Q: The target is a YHS domain-containing protein from Hyphomicrobiales.

Target sequence: MSLVKQSRRFVLAGLAMGLAAAALPSQAAEDVSFNTTYGLALRGFDPVGYFTENRAVKGLPTITTTYKGAIYEFASDANKATFLANPEKYVPQFGGFCAWATSQGYKADIDPHAFAVNDGKLYVNFSSFFRDKFHEDLKNNTAKAEANWAKVRTLTEIAR

Starting minibinder: MEISEKQEKKIDELLELLPEEDPEVEDVLEELLDYAIEVAEEGKSEEEVREKAKKLVEKVKEKVELSEEREQQIIRNLSFFIGAIAQVLRQ

Folding the sequences together gives this model.
Amino acid sequence: MSLVKQSRRFVLAGLAMGLAAAALPSQAAEDVSFNTTYGLALRGFDPVGYFTENRAVKGLPTITTTYKGAIYEFASDANKATFLANPEKYVPQFGGFCAWATSQGYKADIDPHAFAVNDGKLYVNFSSFFRDKFHEDLKNNTAKAEANWAKVRTLTEIAR
Amino acid sequence: MEISEKQEKKIDELLELLPEEDPEVEDVLEELLDYAIEVAEEGKSEEEVREKAKKLVEKVKEKVELSEEREQQIIRNLSFFIGAIAQVLRQ
């Protein structure tokens, strides 16, 4: 039997949703479509390094560019130049939010080490467990994430 | 709040995934769900959610020995699942 149906509080909670707005998100100027911390994407990990080195490579705060409102850090001037030549190739899919969570219809933070490059695109996930779950049914989960992204990108809550 | 069949299915799937990764937490799943409902209804800060996850892990530790590394991993995972379930409940 479903644990959701076993929870008597769940049944009672379904009707009287007063103003759950008590935890209003901060709506100051942040673009909720991008997973950044004070504007910094990928926790400062180099978006190009995932493709060239097949690992999470820490960028340097002295080697940066801003692209579509997000700051990217690079491990080298060469990686920065590579990014600038074709930024859309290297930016993470789904705004840099967890790909698996996006495929499930919600928004979540990521571990920059929990990544995969699939079909020339960078995907990041909350943990290696969820990266592996995403890959258990890669085509279907990718299609679900793509289908969900238009709605998910507008969500203001992020599972962390 | 009224919960669609799609929302219920997603929450059930989340509750099945959590013990797949962290079997130690099976006995606290009902309390986790109850708290996620509270988060969805009342809103909670990220710090409040993390504190609840720590309390749930203290209950786990009454029955199972955990390394410090494993304990921190489970706290992080419980915090994530609470937030994820609450998000689904609000959609």

A: The structures and binding effects are all predicted rather than measured, and may be mistaken.

Q: What happens when the binder takes Leu33 to Ala and Glu41 to Tyr in helix 2, plus Arg76 to Tyr in helix 4?

A: The modelled interface deteriorates sharply, and the mutant cannot be placed reliably on the target. Originally, Leu33 rests against target Val4 and Ser7, Glu41 only grazes the target, and Arg76 lies against target Phe126 and hydrogen-bonds to its backbone. Shrinking the leucine or replacing the arginine could each remove useful support. The starting sequence remains the working design.

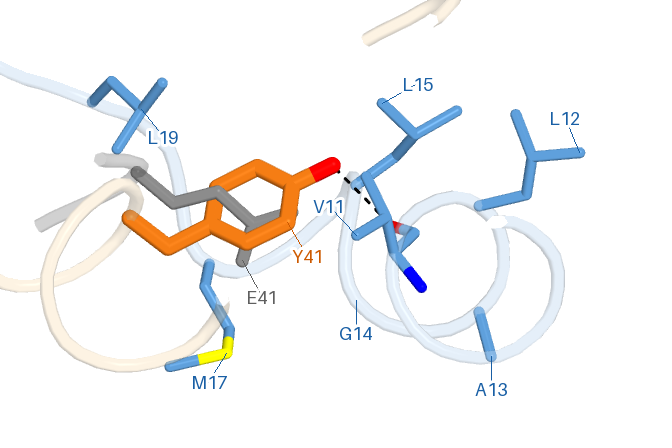
Binder Glu41 to Tyr near target Leu15, Met17 and Leu19, with the old side chain gray, the new one orange and target residues blue. Dashes in these pictures mark polar contacts in a single prediction; the discussion ignores those that don't recur across predictions.

Q: How about Gly43 to Val in a binder loop, with Phe80 to Gly in helix 4?

A: Predicted binding is greatly reduced, and no dependable arrangement emerges. Gly43 has no lasting contact, whereas Phe80 nestles among target Tyr106, Ala108, Phe126, Phe130 and Ala159. Emptying that hydrophobic pocket is the likelier cause, though valine might also strain the loop.

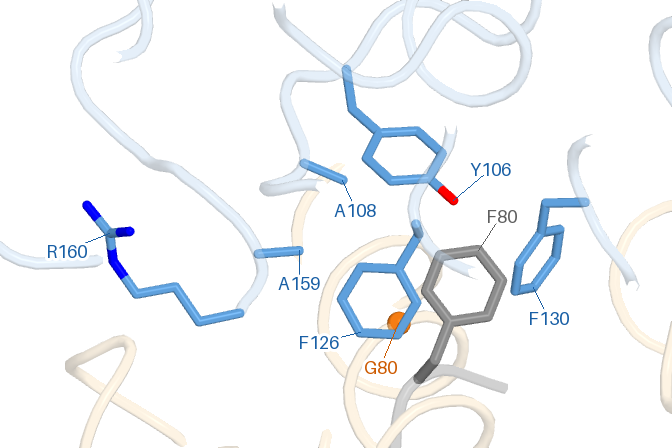
Binder Phe80 to Gly, with target Tyr106, Ala108, Phe126, Phe130 and Ala159.

Q: And Met1 to Ile in the binder's N-terminal strand, with Glu41 to Phe?

A: This pair is predicted to diminish binding. Met1 forms a backbone hydrogen bond with target Leu15, while isoleucine merely brushes target Leu12 and Leu15. Phe41 offers little in return, just skimming target Leu19. Helix 1 also loses contacts with target Ser2, Val4 and Lys5, suggesting a disturbance beyond the swapped sites. Neither swap is kept.

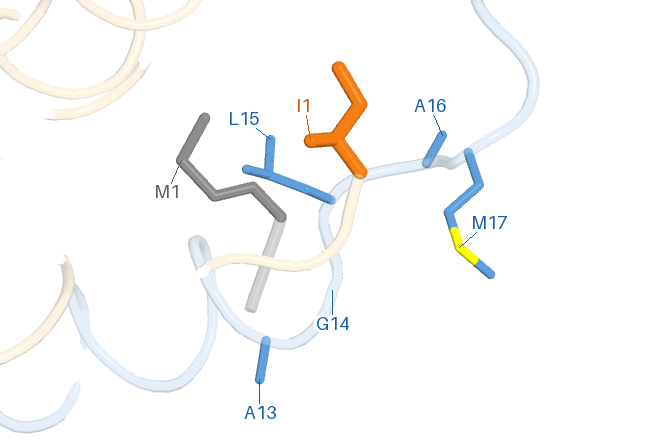
Binder Met1 to Ile beside the target stretch from Ala13 to Met17.

Q: What about Glu2 to Met in that strand and Glu20 to Gln in helix 1?

A: The modelled interface improves, and both swaps enter the working design. Glu20's salt bridge with target Lys133 becomes a hydrogen bond from glutamine, which also leans on target Phe129. Met2 lightly touches target Val11 and Leu19, where Glu2 has no steady partner. Its neighbours gain backbone hydrogen bonds, Met1 with target Arg9 and Val11, and Ile3 with target Val11. Either this strand pairing or a neutral side chain beside the aromatic ring could explain the gain.

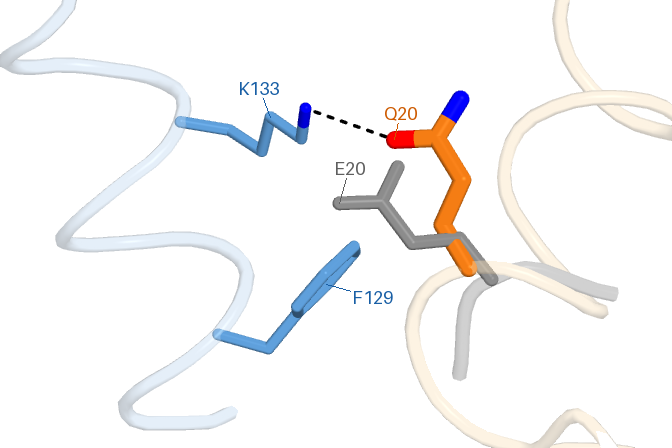
Binder Glu20 to Gln, with target Phe129 and Lys133.

Q: Suppose the binder takes Leu17 to Met and Glu21 to Leu in helix 1, and Val88 to Gln in helix 4?

A: Predicted binding is improved, so all three carry forward. Leu17 contacts target Trp100 and Lys133, and the longer, flexible methionine also reaches Phe129 and Phe130. Position 21 still meets target Phe129, now with a nonpolar side chain. Gln88 keeps valine's contact with target Tyr106 and adds a hydrogen bond to the backbone of target Gln104. Better coverage of the aromatic patch plausibly helps, but no swap can be credited alone.

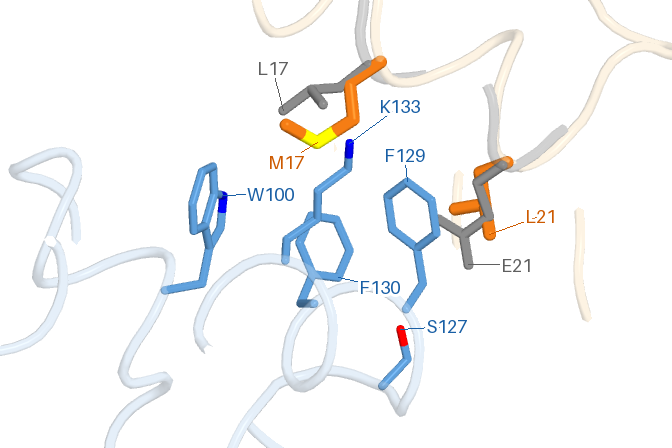
Binder Leu17 to Met and Glu21 to Leu, with target Trp100, Phe129, Phe130 and Lys133.

Q: How does the mutant with Leu14 to Ala in helix 1 and Leu29 to Ile in helix 2 fare?

A: Its modelled interface deteriorates badly, and the binder shifts position. Leu14's light touch on target Tyr106 disappears, as does Leu29's packing against target Leu3. Binder Met17 also leaves target Phe130, and binder Gln88 loses its backbone hydrogen bond. One or both leucines may help seat the helices, and both stay.

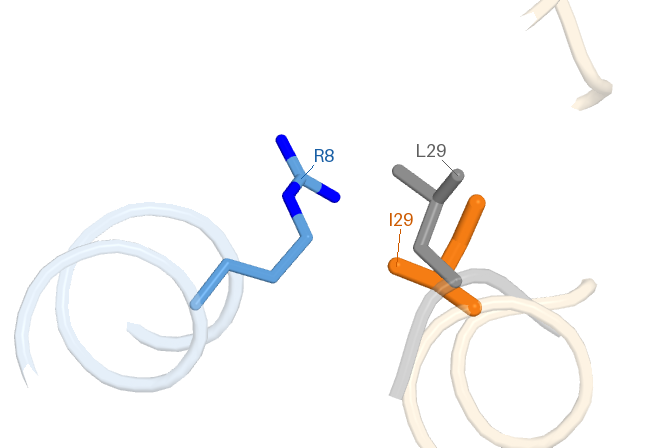
Binder Leu29 to Ile near target Arg8, with the old binder superimposed on the new pose.

Q: What do Phe81 to Ala and Gln87 to Phe do in the binder's helix 4?

A: They are predicted to diminish binding and are dropped. Phe81 contacts target Phe130, which alanine no longer reaches. Gln87 lies against target Tyr106 and Glu157 and hydrogen-bonds to the target backbone at Lys107 and Glu157. Phe87 meets target Gly105, Tyr106 and Leu155, but its ring cannot supply those bonds. Either loss could matter.

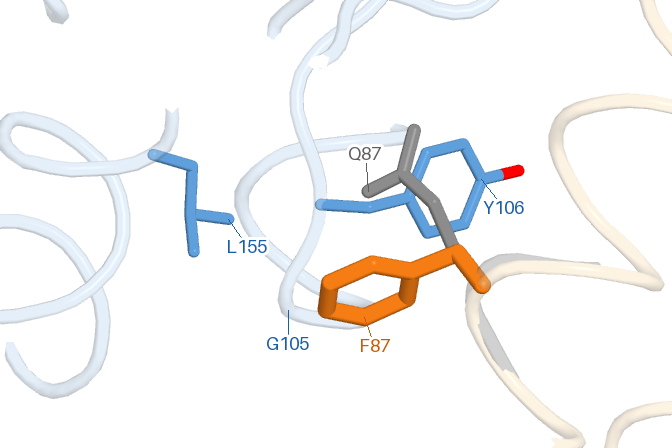
Binder Gln87 to Phe near target Gly105, Tyr106 and Leu155, with the old binder superimposed on the new pose.

Q: What follows from Asp12 to Ile in helix 1, with Ser79 to Glu and Ala84 to Lys in helix 4?

A: Predicted binding is steeply reduced, and the mutant's placement becomes uncertain. Asp12 sits against target Val4 and hydrogen-bonds to target Ser2, a bond an isoleucine side chain cannot make. Ser79 only skims target Arg160. Ala84 faces target Tyr106, where a long, charged lysine may fit poorly. These effects cannot be separated, and the working design stands.

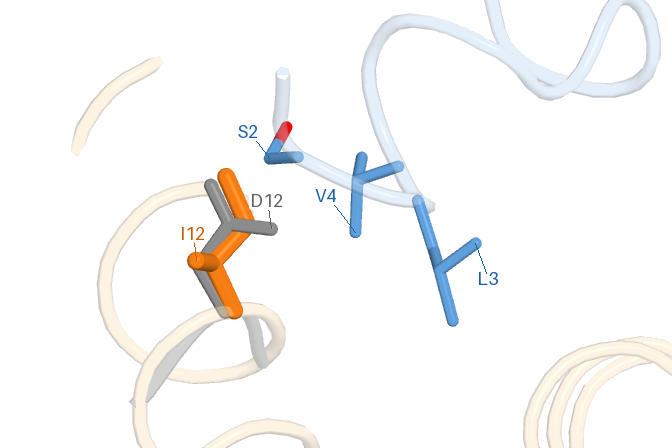
Binder Asp12 to Ile near target Ser2, Leu3 and Val4, with the mutant overlaid on the earlier design's pose.

Q: And Arg76 to Asn, Gln87 to Phe and Arg90 to Lys, all in the binder's helix 4?

A: The modelled interface deteriorates severely, so none is kept. The shorter Asn76 loses arginine's backbone hydrogen bond and hardly reaches target Phe126. Phe87 again exchanges hydrogen bonds for packing, and binder Gln88 loses its bond to target Gln104. Lys90 preserves the salt bridge with target Glu157, though with less packing. The lost bonds to the target backbone are a plausible cause.

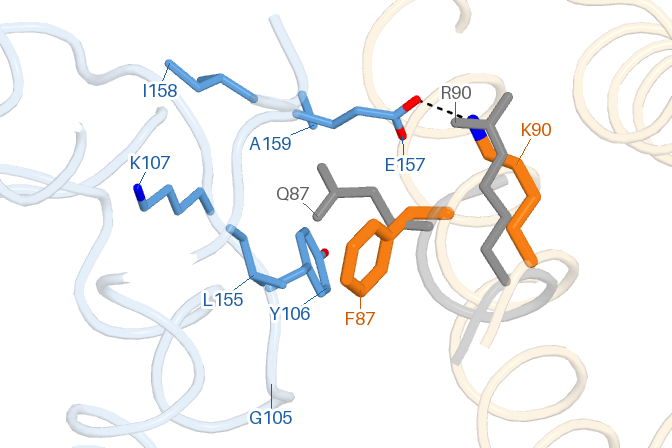
Binder Gln87 to Phe and Arg90 to Lys, with target Tyr106, Lys107, Leu155 and Glu157.

Q: What does Gly83 to His do on its own in that helix?

A: Predicted binding is reduced. Histidine presses against target Ala159, which glycine scarcely touches, and binder Leu14 gains packing with target Tyr106. However, Phe80 loses contact with that tyrosine, and Gln88 loses its bond to target Gln104. The added bulk may unsettle neighbouring contacts, and glycine stays.

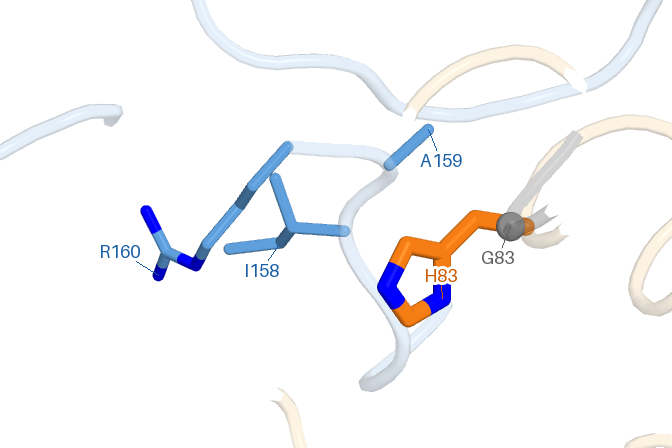
Binder Gly83 to His, with target Ile158, Ala159 and Arg160.

Q: How about Leu21 to Phe in helix 1 and Glu30 to Gln in helix 2?

A: This mutant is predicted to diminish binding greatly and is set aside. Phe21 keeps leucine's contact with target Phe129 and adds Phe130. Gln30 grazes target Leu3, as glutamate does, and also Ser7. These contacts do not explain the decline.

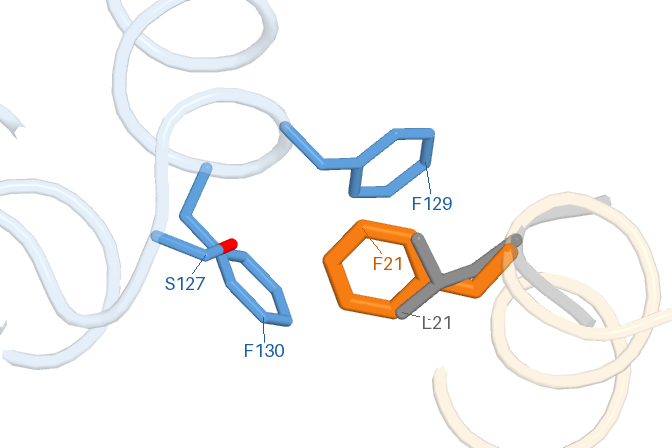
Binder Leu21 to Phe, with target Ser127, Phe129 and Phe130.

Q: What if the only swap is binder Phe80 to Ser?

A: The modelled interface deteriorates drastically, leaving no trustworthy placement. This isolates position 80: small, polar serine presumably cannot fill the hydrophobic pocket that phenylalanine occupies among target Tyr106, Phe126 and Phe130. The mutant carrying glycine here fits the same reading. Phe80 stays.

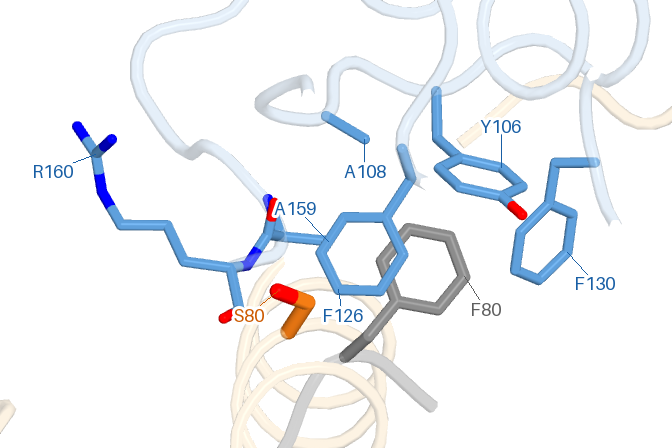
Binder Phe80 to Ser near target Tyr106, Phe126 and Phe130, with the mutant overlaid on the earlier design's pose.

Q: And Ala84 to Ile alone, a turn further along the helix?

A: It is predicted to boost binding substantially and joins the working design. Alanine contacts target Tyr106, while isoleucine spans both Tyr106 and Trp100. Nearby, binder Leu14 settles against that tyrosine, Phe80 trades it for target Trp100, and Gln88 moves its hydrogen bond from target Gln104 to Tyr106. Gln87 loses its packing against target Glu157. A larger nonpolar side chain probably fills space beside the aromatic rings, a setting less suited to the charged lysine tried earlier.

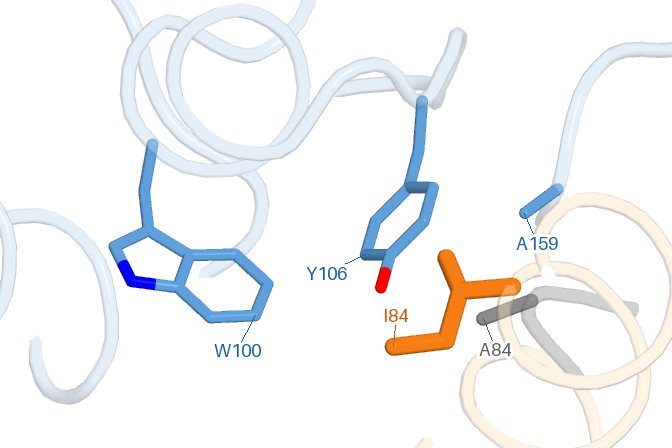
Binder Ala84 to Ile, with target Trp100, Tyr106 and Ala159.

Q: What comes of Leu14 to Tyr in the binder's helix 1?

A: Predicted binding is strongly reduced. Tyrosine retains leucine's contact with target Tyr106, adds Trp100 and hydrogen-bonds to target Gln104. Yet binder Gln87 loses its bonds to the target backbone at Lys107 and Glu157, and binder Gln91 loses its bond to target Gly105. The larger ring may gain local contacts at the expense of helix 4's fit. Leucine is retained.

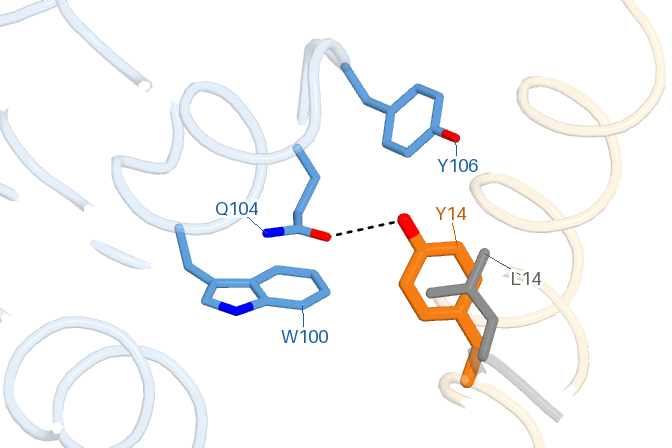
Binder Leu14 to Tyr, with target Trp100, Gln104 and Tyr106.

Q: What about returning binder Met2 to Glu, together with Phe80 to Val and Gln87 to Tyr?

A: The modelled interface deteriorates sharply. Glu2 keeps methionine's contact with target Ala13 and adds Val11, but Val80 reaches only target Phe126 in the pocket. Tyr87 lies against target Tyr106 and Leu155 without glutamine's backbone bonds. Binder Gln88 and Gln91 also lose hydrogen bonds, and Leu14 loses its packing. An underfilled pocket and missing polar contacts would agree with the other mutants at positions 80 and 87.

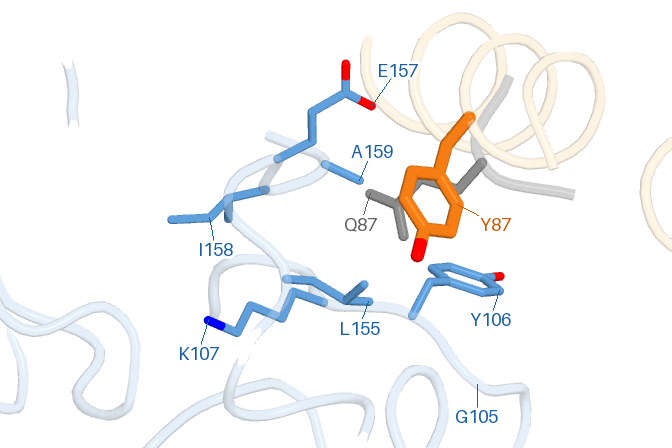
Binder Gln87 to Tyr, with target Tyr106, Lys107, Leu155 and Glu157.

Q: Which design comes out best overall?

A: The working design carrying Glu2 to Met, Leu17 to Met, Glu20 to Gln, Glu21 to Leu, Ala84 to Ile and Val88 to Gln. Its predicted binding is greatly improved over the start, and its interface is modelled with confidence.

Final sequence: MMISEKQEKKIDELLEMLPQLDPEVEDVLEELLDYAIEVAEEGKSEEEVREKAKKLVEKVKEKVELSEEREQQIIRNLSFFIGIIAQQLRQ

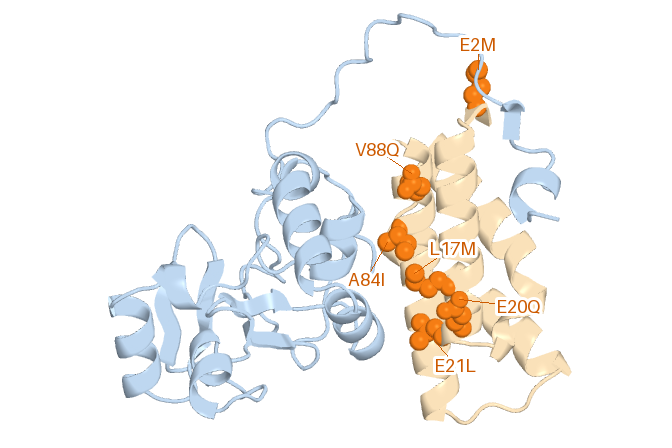
The whole final complex, with the target pale blue, the binder pale orange and side chains that differ from the start as orange spheres.

Q: What does this target want from a binder?

A: The predictions favor well-fitted nonpolar side chains over the target's Trp100, Tyr106, Phe126, Phe129 and Phe130. Single swaps give the clearest support for the binder's aromatic Phe80, branched Ile84 and moderately sized Leu14. Met17, Leu21 and Phe81 extend that surface, though their evidence comes from combined swaps.

Around it, the predictions favor polar side chains that reach the target backbone, as binder Arg76, Gln87 and Gln91 do, while Gln88 bonds to target Tyr106. The binder's N-terminal strand also pairs with the target backbone from Arg9 to Ala13, and binder Asp12, Leu29 and Leu33 meet the target's Ser2 to Val4.

They argue against a small side chain at binder position 80, histidine at 83 and tyrosine at 14, and less directly against lysine at 84 or an aromatic ring at 87. Added bulk appears to help when it fills hydrophobic space while preserving the backbone hydrogen bonds made by Arg76, Gln87 and Gln91.